# Designing a minibinder for a Bifidobacterium methyltransferase

The target is a putative tRNA (cytidine(34)-2'-O)-methyltransferase from Bifidobacterium.

Target sequence: MTNEERALEAQGAEAAQTATRNAEAKVEKMFEYGYRKSNYGPDELVTDAHGNPISVVDAMLSAEDAAKAETSTPHLCYYSPRIPGNTGSAIRLCAVTGTILHLVEPLGFNLRDTKLRRAGLDYHDMAHVVLHPDFDNLVQSMPNSRIIAFTAHATKLYTEIEYKPTDILLFGPEPGDIPDPMDIMAGPHVAEQVRLPMRPSLRSLNLTNCASIAIYEAWRQLNFIGGK

Starting binder sequence: MSQRVMELMVLFEKVLKSDSRMAPFKAMAIVETLKEVKEDKKNPEEREAAKAFIRANLPKLEKKLKSGPYRLALARLIGDLEEFLK

A model of the two together, with the target as the first chain:
Amino acid sequence: MTNEERALEAQGAEAAQTATRNAEAKVEKMFEYGYRKSNYGPDELVTDAHGNPISVVDAMLSAEDAAKAETSTPHLCYYSPRIPGNTGSAIRLCAVTGTILHLVEPLGFNLRDTKLRRAGLDYHDMAHVVLHPDFDNLVQSMPNSRIIAFTAHATKLYTEIEYKPTDILLFGPEPGDIPDPMDIMAGPHVAEQVRLPMRPSLRSLNLTNCASIAIYEAWRQLNFIGGK
Amino acid sequence: MSQRVMELMVLFEKVLKSDSRMAPFKAMAIVETLKEVKEDKKNPEEREAAKAFIRANLPKLEKKLKSGPYRLALARLIGDLEEFLK
């Protein structure tokens, strides 16, 4: 091996060490930002009332209009949902109950996911959905709303709350390895924490099944106004 | 080989070999590195090298998605890689 070959190997080893250090530093930076800053893909197109294509995001309800809306149920909020099928089911639930659905980024999927599209969603379904860049945006955009967090850690049952149409029923993300969202679910903006009762089990109830139960209890208390 | 392509290679290996809870953040680091590569207009060769590396290694991520943990993070990463290849 020549001296030039040895120098090139040493230079290559140093470059590899630097790349490793830089990669690790970048991972640490991403951890500090959390999953709420993750990317999501471009919007899919839907068809508006005139038959013209518009983006899914452009079909969505603005936060300003959501704050002014008169609804027959409380609002639903999914904080950082990860499973597209759960969000697709929630959009359908909200469309048929007249519920406004708030999605708080980061989403664990892009809005072009085929499960959302295969559900047959159109601009009418998306007109009940608000997309928020972060939780602070939700709080700031809905100043007259009480946030009620649904968490297994709560001691109060979900039936022990007197629900109002202006309430926001908040659900955390599906279980995962991303840091526990309890700084949101038990944070200073949460007015009440409630739980669904369940038998002791290692299994949890599907996110949208929980949301459906919660919305229908709240709607029952409101005499199913708008349901006929 | 450019420094950022070497970083990409390191990050890919970490994602493929690791089942740790840091996997989503490693995936985010890959996407951040690709943003840097895309934004550096002085290095078109770096961008093409990154694309070539991704094309060669994307099937490994797709295989891991089918059987490995952290499927949501891997699915999002695969989507972002496909967008970069366009």

All structures and binding effects described here are computed rather than measured.

## Along binder helices 2 and 4

Rank the binder substitution L72I against the starting design: which is predicted to bind more strongly?

Prediction: Neither; they look equivalent. Leucine and isoleucine differ only in where they branch, and with either in helix 4 the binder has no reliable placement on the target. The starting sequence remains the working design.

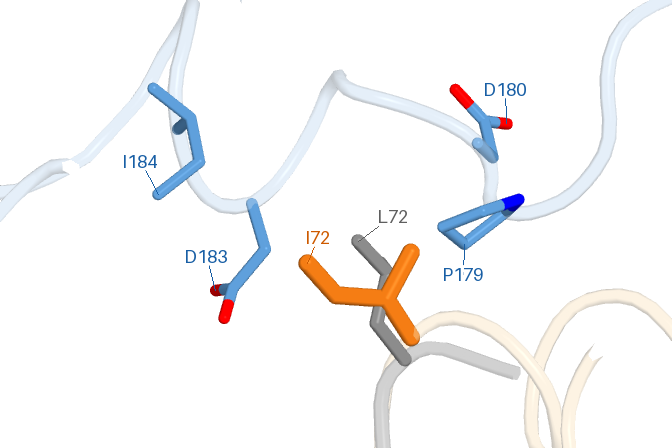
Binder L72I near target P179, D180, D183 and I184, with the designs overlaid, the old side chain gray, the new one orange and target residues blue. The close-ups each come from a single predicted structure, whose polar contacts are dashed; some don't hold up in repeat predictions, and the text doesn't count them.

Does the E32L design show enhanced predicted affinity over the working design?

Prediction: No, comparable. Trading a negative charge for a hydrophobic side chain in helix 2 still leaves the binding site uncertain, and the substitution is dropped.

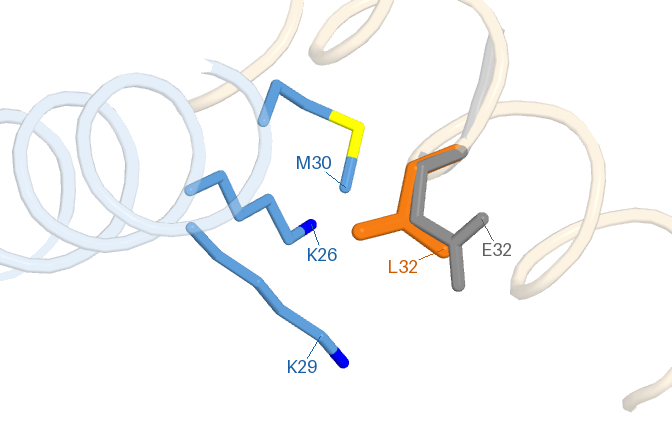
Binder E32L, in overlay, near target K26, K29 and M30.

If the binder carried R21Q, would its modelled binding get stronger?

Prediction: No, it would stay about the same. Glutamine removes a positive charge from helix 2, but neither design docks convincingly, so there are no contacts to compare. Binder R21 stays.

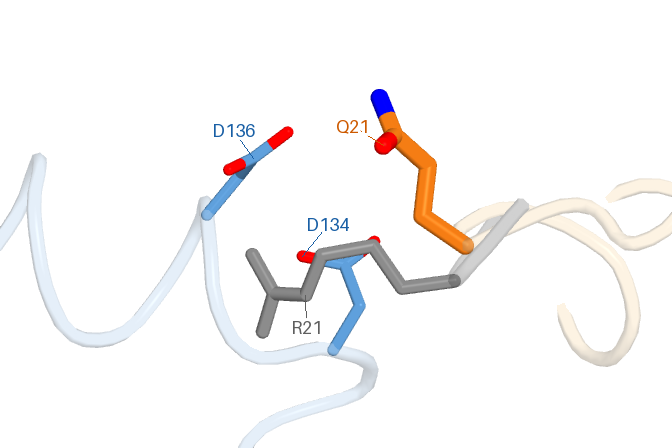
Binder R21Q, in overlay, near target D134 and D136.

Rank A73Q with R76F against the working design: which is expected to bind more strongly?

Prediction: The new design appears far stronger. The binder now takes up a defined position. On helix 4, binder F76 nestles among target L116, R117, L121, Y123 and M126, while its backbone hydrogen-bonds to target R117 and Y123. Binder Q73 rests against target M126 and hydrogen-bonds to the backbone of target M126 and V129.

An aromatic ring plausibly suits this largely hydrophobic patch better than a charged arginine, and glutamine offers an amide that alanine lacks. Because they arrive together, neither earns sole credit. Both enter the working design.

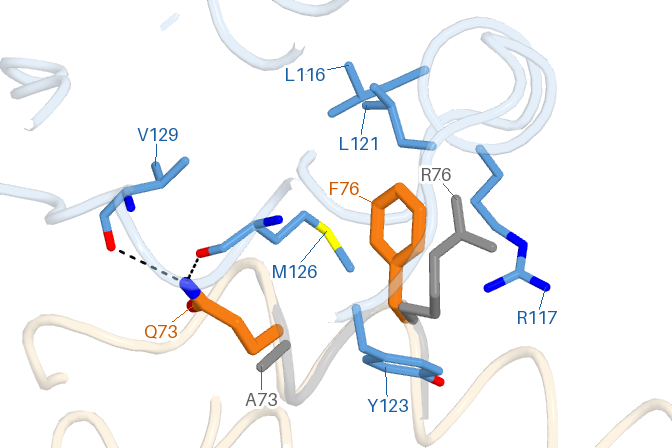
Binder R76F and A73Q, in overlay, with target L116, R117, L121, Y123, M126 and V129.

Does the design with E62S and F76I show enhanced predicted affinity over the working design?

Prediction: No, greatly diminished. The binder no longer settles reliably on the target. Isoleucine may be too short to replace the ring among target L116, L121, Y123 and M126. Binder E62, in helix 3, has no lasting target contact to lose, which points toward F76I, although serine could also destabilize its helix. Neither substitution is kept.

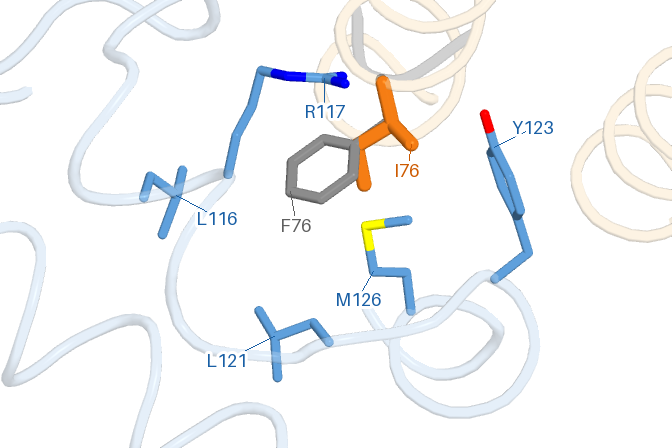
Binder F76I, in overlay, with target L116, R117, L121, Y123 and M126.

## Where binder helices 1 and 2 meet the target

If the binder carried V10P and M28I, would its modelled binding get stronger?

Prediction: No, it would weaken instead. In helix 1, binder V10 lies against target A19, T20 and A23, which proline only grazes. In helix 2, binder I28 keeps methionine's contacts with target M30 and Y123. Elsewhere, binder K14 loses its packing against target E24, as does binder P24 against target Y123. Proline may distort helix 1, but its effect is not separated from isoleucine's. Both are dropped.

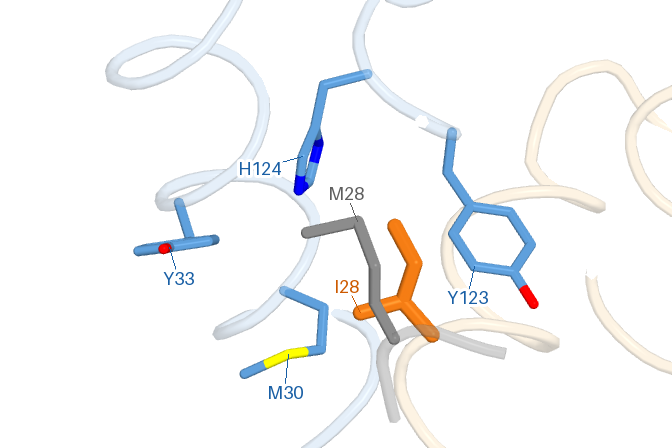
Binder M28I with target M30, Y33, Y123 and H124.

Rank M28A against the working design: which is predicted to bind more strongly?

Prediction: The M28A design appears stronger. Alanine touches target M30 and Y123 just as methionine does, so the contacts alone do not explain the gain. Perhaps this helix-favoring residue meets the same surface without the cost of immobilizing a long side chain. M28A joins the working design.

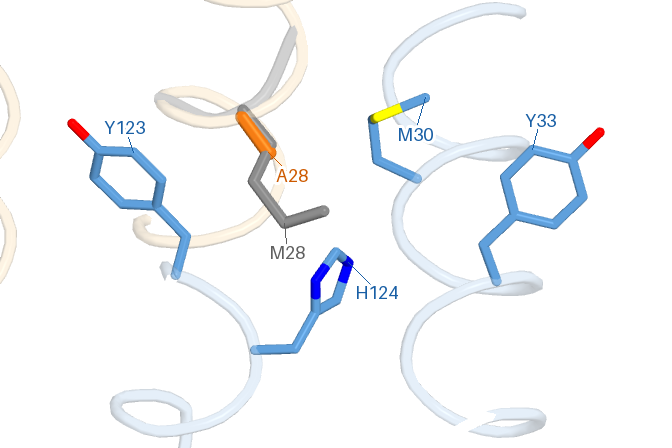
Binder M28A with target M30, Y33, Y123 and H124.

Does the design with K14M and P24A show enhanced predicted affinity over the working design?

Prediction: Yes, enhanced. In helix 1, binder K14 gives up a salt bridge with target E24, and methionine only brushes target A23, E24 and V27. Binder A24 keeps proline's contacts with target Y123 and A127, while binder M22 newly reaches target L61. Removing proline may let helix 2 sit better, though either substitution could be responsible. Both are carried forward.

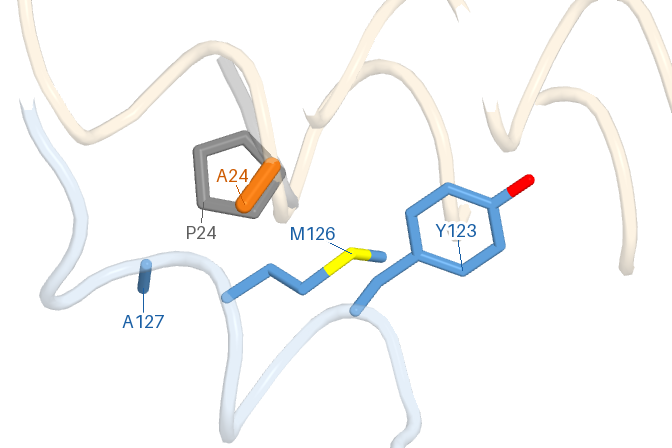
Binder P24A with target Y123, M126 and A127.

## Around target M30, Y123 and A127

If the binder carried A29L and D80E, would its modelled binding get stronger?

Prediction: No, it would weaken sharply. In helix 2, binder A29 sits against target K26 and V27, and leucine extends to target M30 as well. In helix 4, binder E80 preserves aspartate's salt bridge with target R117 but not its hydrogen bond to target Y123.

Some packing appears elsewhere, yet target K26 loses its contact with binder E32 and its hydrogen bond with binder T33. Leucine may crowd helix 2, glutamate may be too long for the polar geometry, or both. The working design is unchanged.

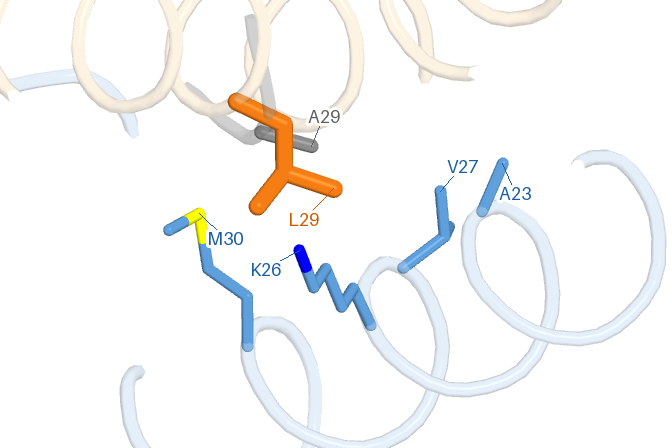
Binder A29L with target A23, K26, V27 and M30.

Rank R21I with A28F against the working design: which is expected to bind more strongly?

Prediction: The working design binds more strongly. Binder position 21 keeps target A127 but exchanges target I100 for M60. Binder F28 reaches target Y33 in addition to M30 and Y123. Binder E62 gains a salt bridge with target R112, while binder E32 and A75 lose their packing against target K26 and R112, respectively. The bulky ring may shift the binder, though R21I could contribute. Neither is retained.

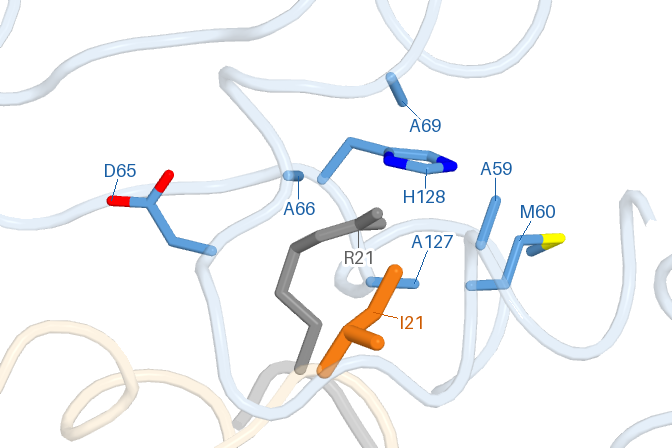
Binder R21I with target M60, A66, A127 and H128.

Does the design with E32V and Q73K show enhanced predicted affinity over the working design?

Prediction: No, greatly diminished. Binder position 32 moves from target K26 to M30. Binder K73 still hydrogen-bonds to the backbone of target M126 and V129, and adds contact with target A127. However, binder Q3, F25 and A75 lose their packing against target T18, A127 and R112, respectively. Partly burying lysine's charge may be costly, as may removing an acid beside target K26. Both substitutions are discarded.

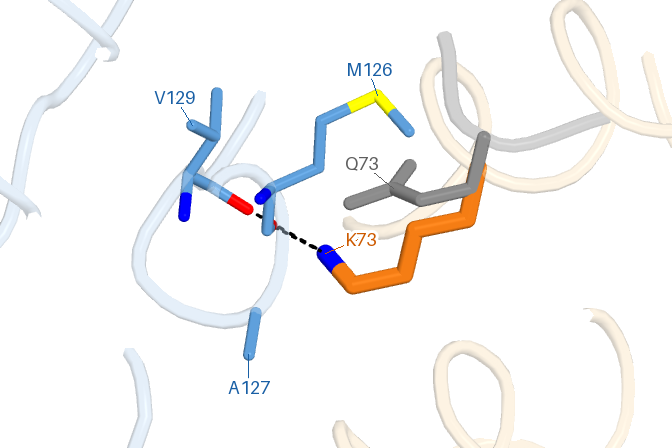
Binder Q73K with target M126, A127 and V129.

If the binder carried R21G and A28R, would its modelled binding get stronger?

Prediction: No, it would stay about the same. Binder R21 rests on target I100 and A127, whereas glycine only skims the latter. Binder R28 maintains contact with target M30 and Y123 and adds a salt bridge with target D122. A gain there might offset a loss at binder position 21, or both changes might matter little. The working design stands.

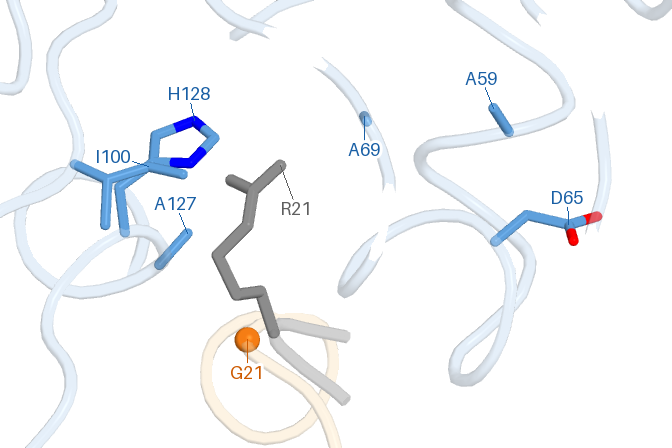
Binder R21G with target D65, I100, A127 and H128.

## Binder helices 1 and 3

Rank E7V against the working design: which is predicted to bind more strongly?

Prediction: Neither; they look equivalent. In helix 1, binder E7 touches target A19 and N22 and hydrogen-bonds to the latter. Valine instead lies against target A19, A23 and K26, while binder E32 and T33 lose their contacts with that lysine. Nonpolar packing seems to balance what is lost. Binder E7 stays.

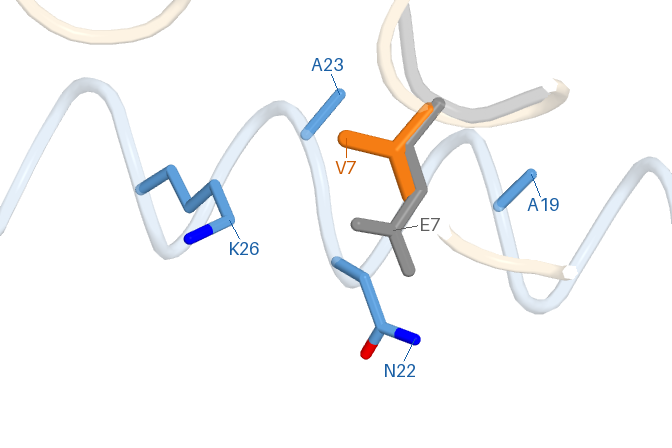
Binder E7V with target A19, N22, A23 and K26.

Does the L65N design show enhanced predicted affinity over the working design?

Prediction: No, comparable. Binder L65, in helix 3, makes only glancing contact with target L111, and asparagine finds no consistent partner. Binder M22 also slips off target L61. The leucine probably contributes little to the interface, and the substitution is not adopted.

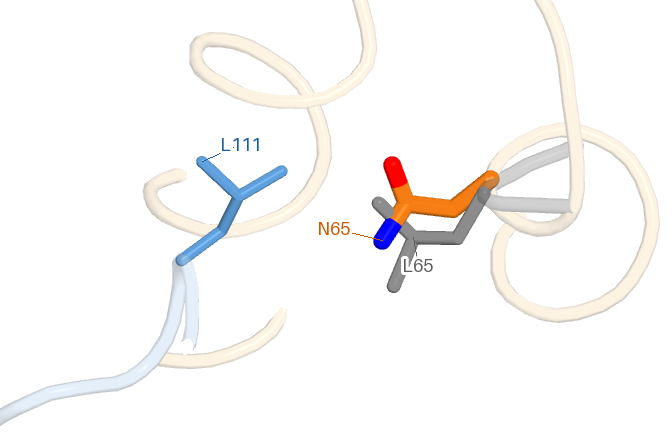
Binder L65N with target L111.

If the binder carried L65D, would its modelled binding get stronger?

Prediction: No, it would stay about the same. Aspartate likewise makes no persistent target contact, and binder M6 and M22 lose their packing against target A16 and L61, respectively. Similar results with nonpolar, polar and charged side chains suggest a peripheral position. Binder L65 remains.

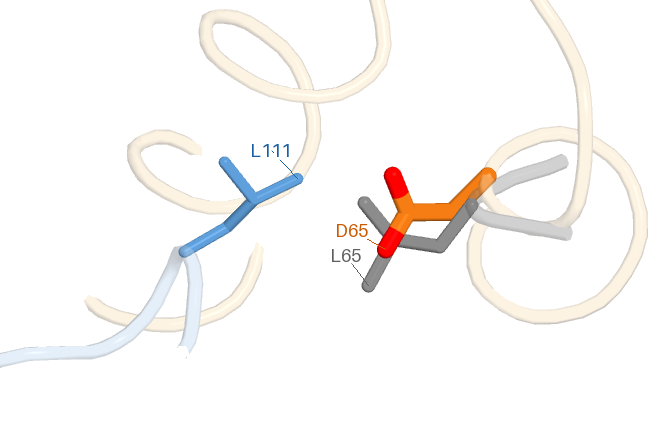
Binder L65D with target L111.

## Facing target L111 through V129

Rank A28R with L77K against the working design: which is expected to bind more strongly?

Prediction: The working design binds far more strongly. In it, binder A28 touches target M30 and Y123, and the backbone of binder L77, in helix 4, hydrogen-bonds to that tyrosine. The new design has no dependable placement at all.

Because A28R is tolerated alongside R21G, L77K is the likelier cause, though it is not tested alone. Lysine could make the same backbone bond, so its charge may instead disturb the packing that positions helix 4. Neither substitution is kept.

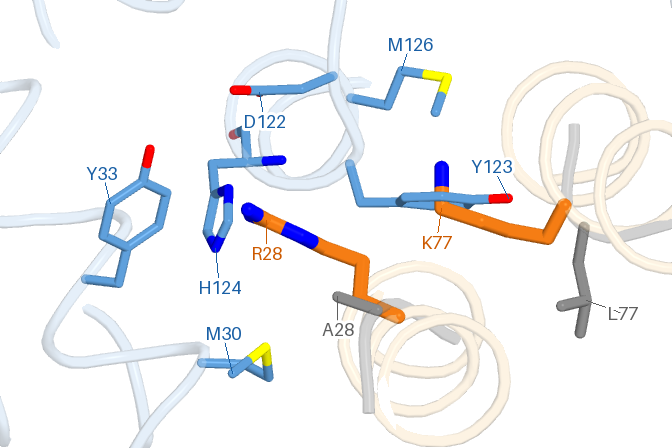
Binder A28R and L77K, in overlay, with target M30, Y33, D122, Y123, H124 and M126.

Does the F25Y design show enhanced predicted affinity over the working design?

Prediction: Yes, enhanced. In helix 2, either ring fits among target M30, F31, H124 and A127, but tyrosine adds a hydrogen bond to target H124. Other contacts shift, including binder M22 from target L61 to A67. The likely benefit is a hydroxyl that finds a polar partner while the ring's packing is preserved. F25Y enters the working design.

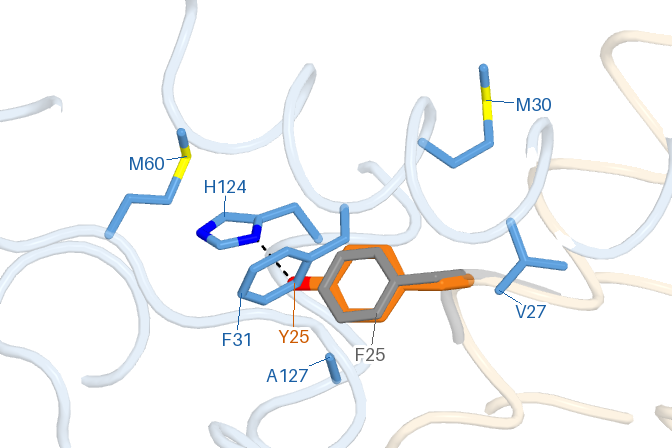
Binder F25Y with target V27, M30, F31, M60, H124 and A127.

If the binder carried L11F and L72Y, would its modelled binding get stronger?

Prediction: No, it would weaken sharply. In helix 1, binder L11 touches target A23, and phenylalanine extends to target K26 and V27. In helix 4, binder L72 meets target L111, L116 and M126, and tyrosine adds target I91, L103 and V129. These broader contacts do not explain the loss. The rings may overfill their sites, or the hydroxyl may be buried without a partner. Both are dropped.

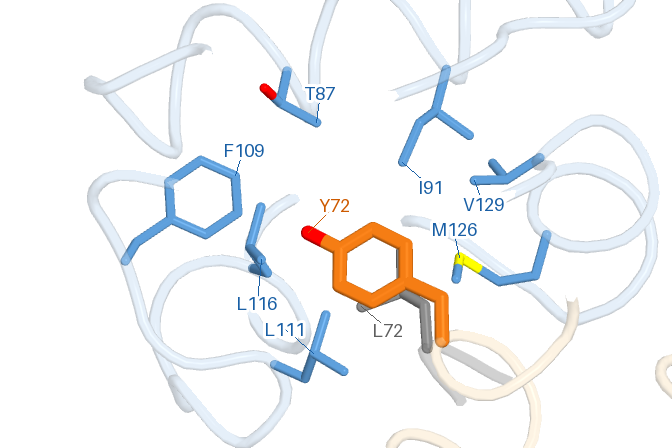
Binder L72Y with target I91, F109, L111, L116, M126 and V129.

## The whole interface

The best design overall carries K14M, P24A, F25Y, M28A, A73Q and R76F. It has a confidently modelled interface and is predicted to bind far more strongly than the start.

Final binder sequence: MSQRVMELMVLFEMVLKSDSRMAAYKAAAIVETLKEVKEDKKNPEEREAAKAFIRANLPKLEKKLKSGPYRLQLAFLIGDLEEFLK

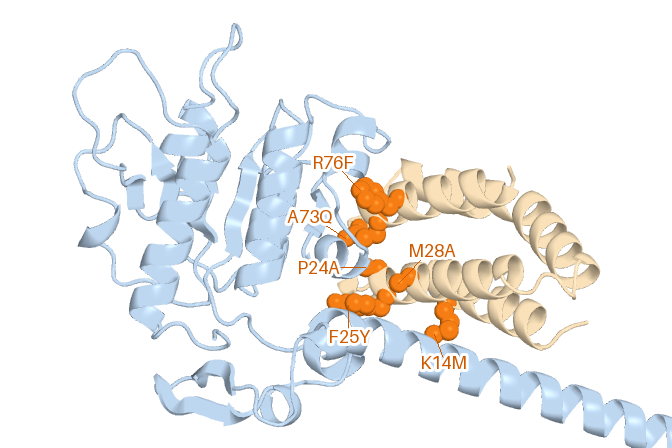
The final complex, with the target pale blue, the binder pale orange and side chains that differ from the start as orange spheres.

On binder helix 4, the predictions favor pairing an aromatic F76, set among target L116, L121, Y123 and M126, with a neutral Q73 that hydrogen-bonds to the target backbone. Binder L72 extends the hydrophobic contact, and binder D80 engages target R117 and Y123.

On binder helix 2, they favor tyrosine at 25, combining ring packing with a hydrogen bond to target H124, and alanine at 28, although arginine is tolerated there alongside R21G. Alanine at 24 is favored together with methionine at 14. On helix 1, binder V10 and L11 supply aliphatic contacts around target A23, while binder positions 7 and 65 accept the alternatives tried.

The warnings come from paired substitutions, so individual blame is uncertain. The predictions disfavor designs with proline at binder position 10, isoleucine at 76, lysine at 73 or 77, isoleucine or phenylalanine at 28, or the larger side chains tried at 11, 29, 72 and 80. They favor side chains that fit their sites and satisfy nearby polar groups over those that simply touch more of the target.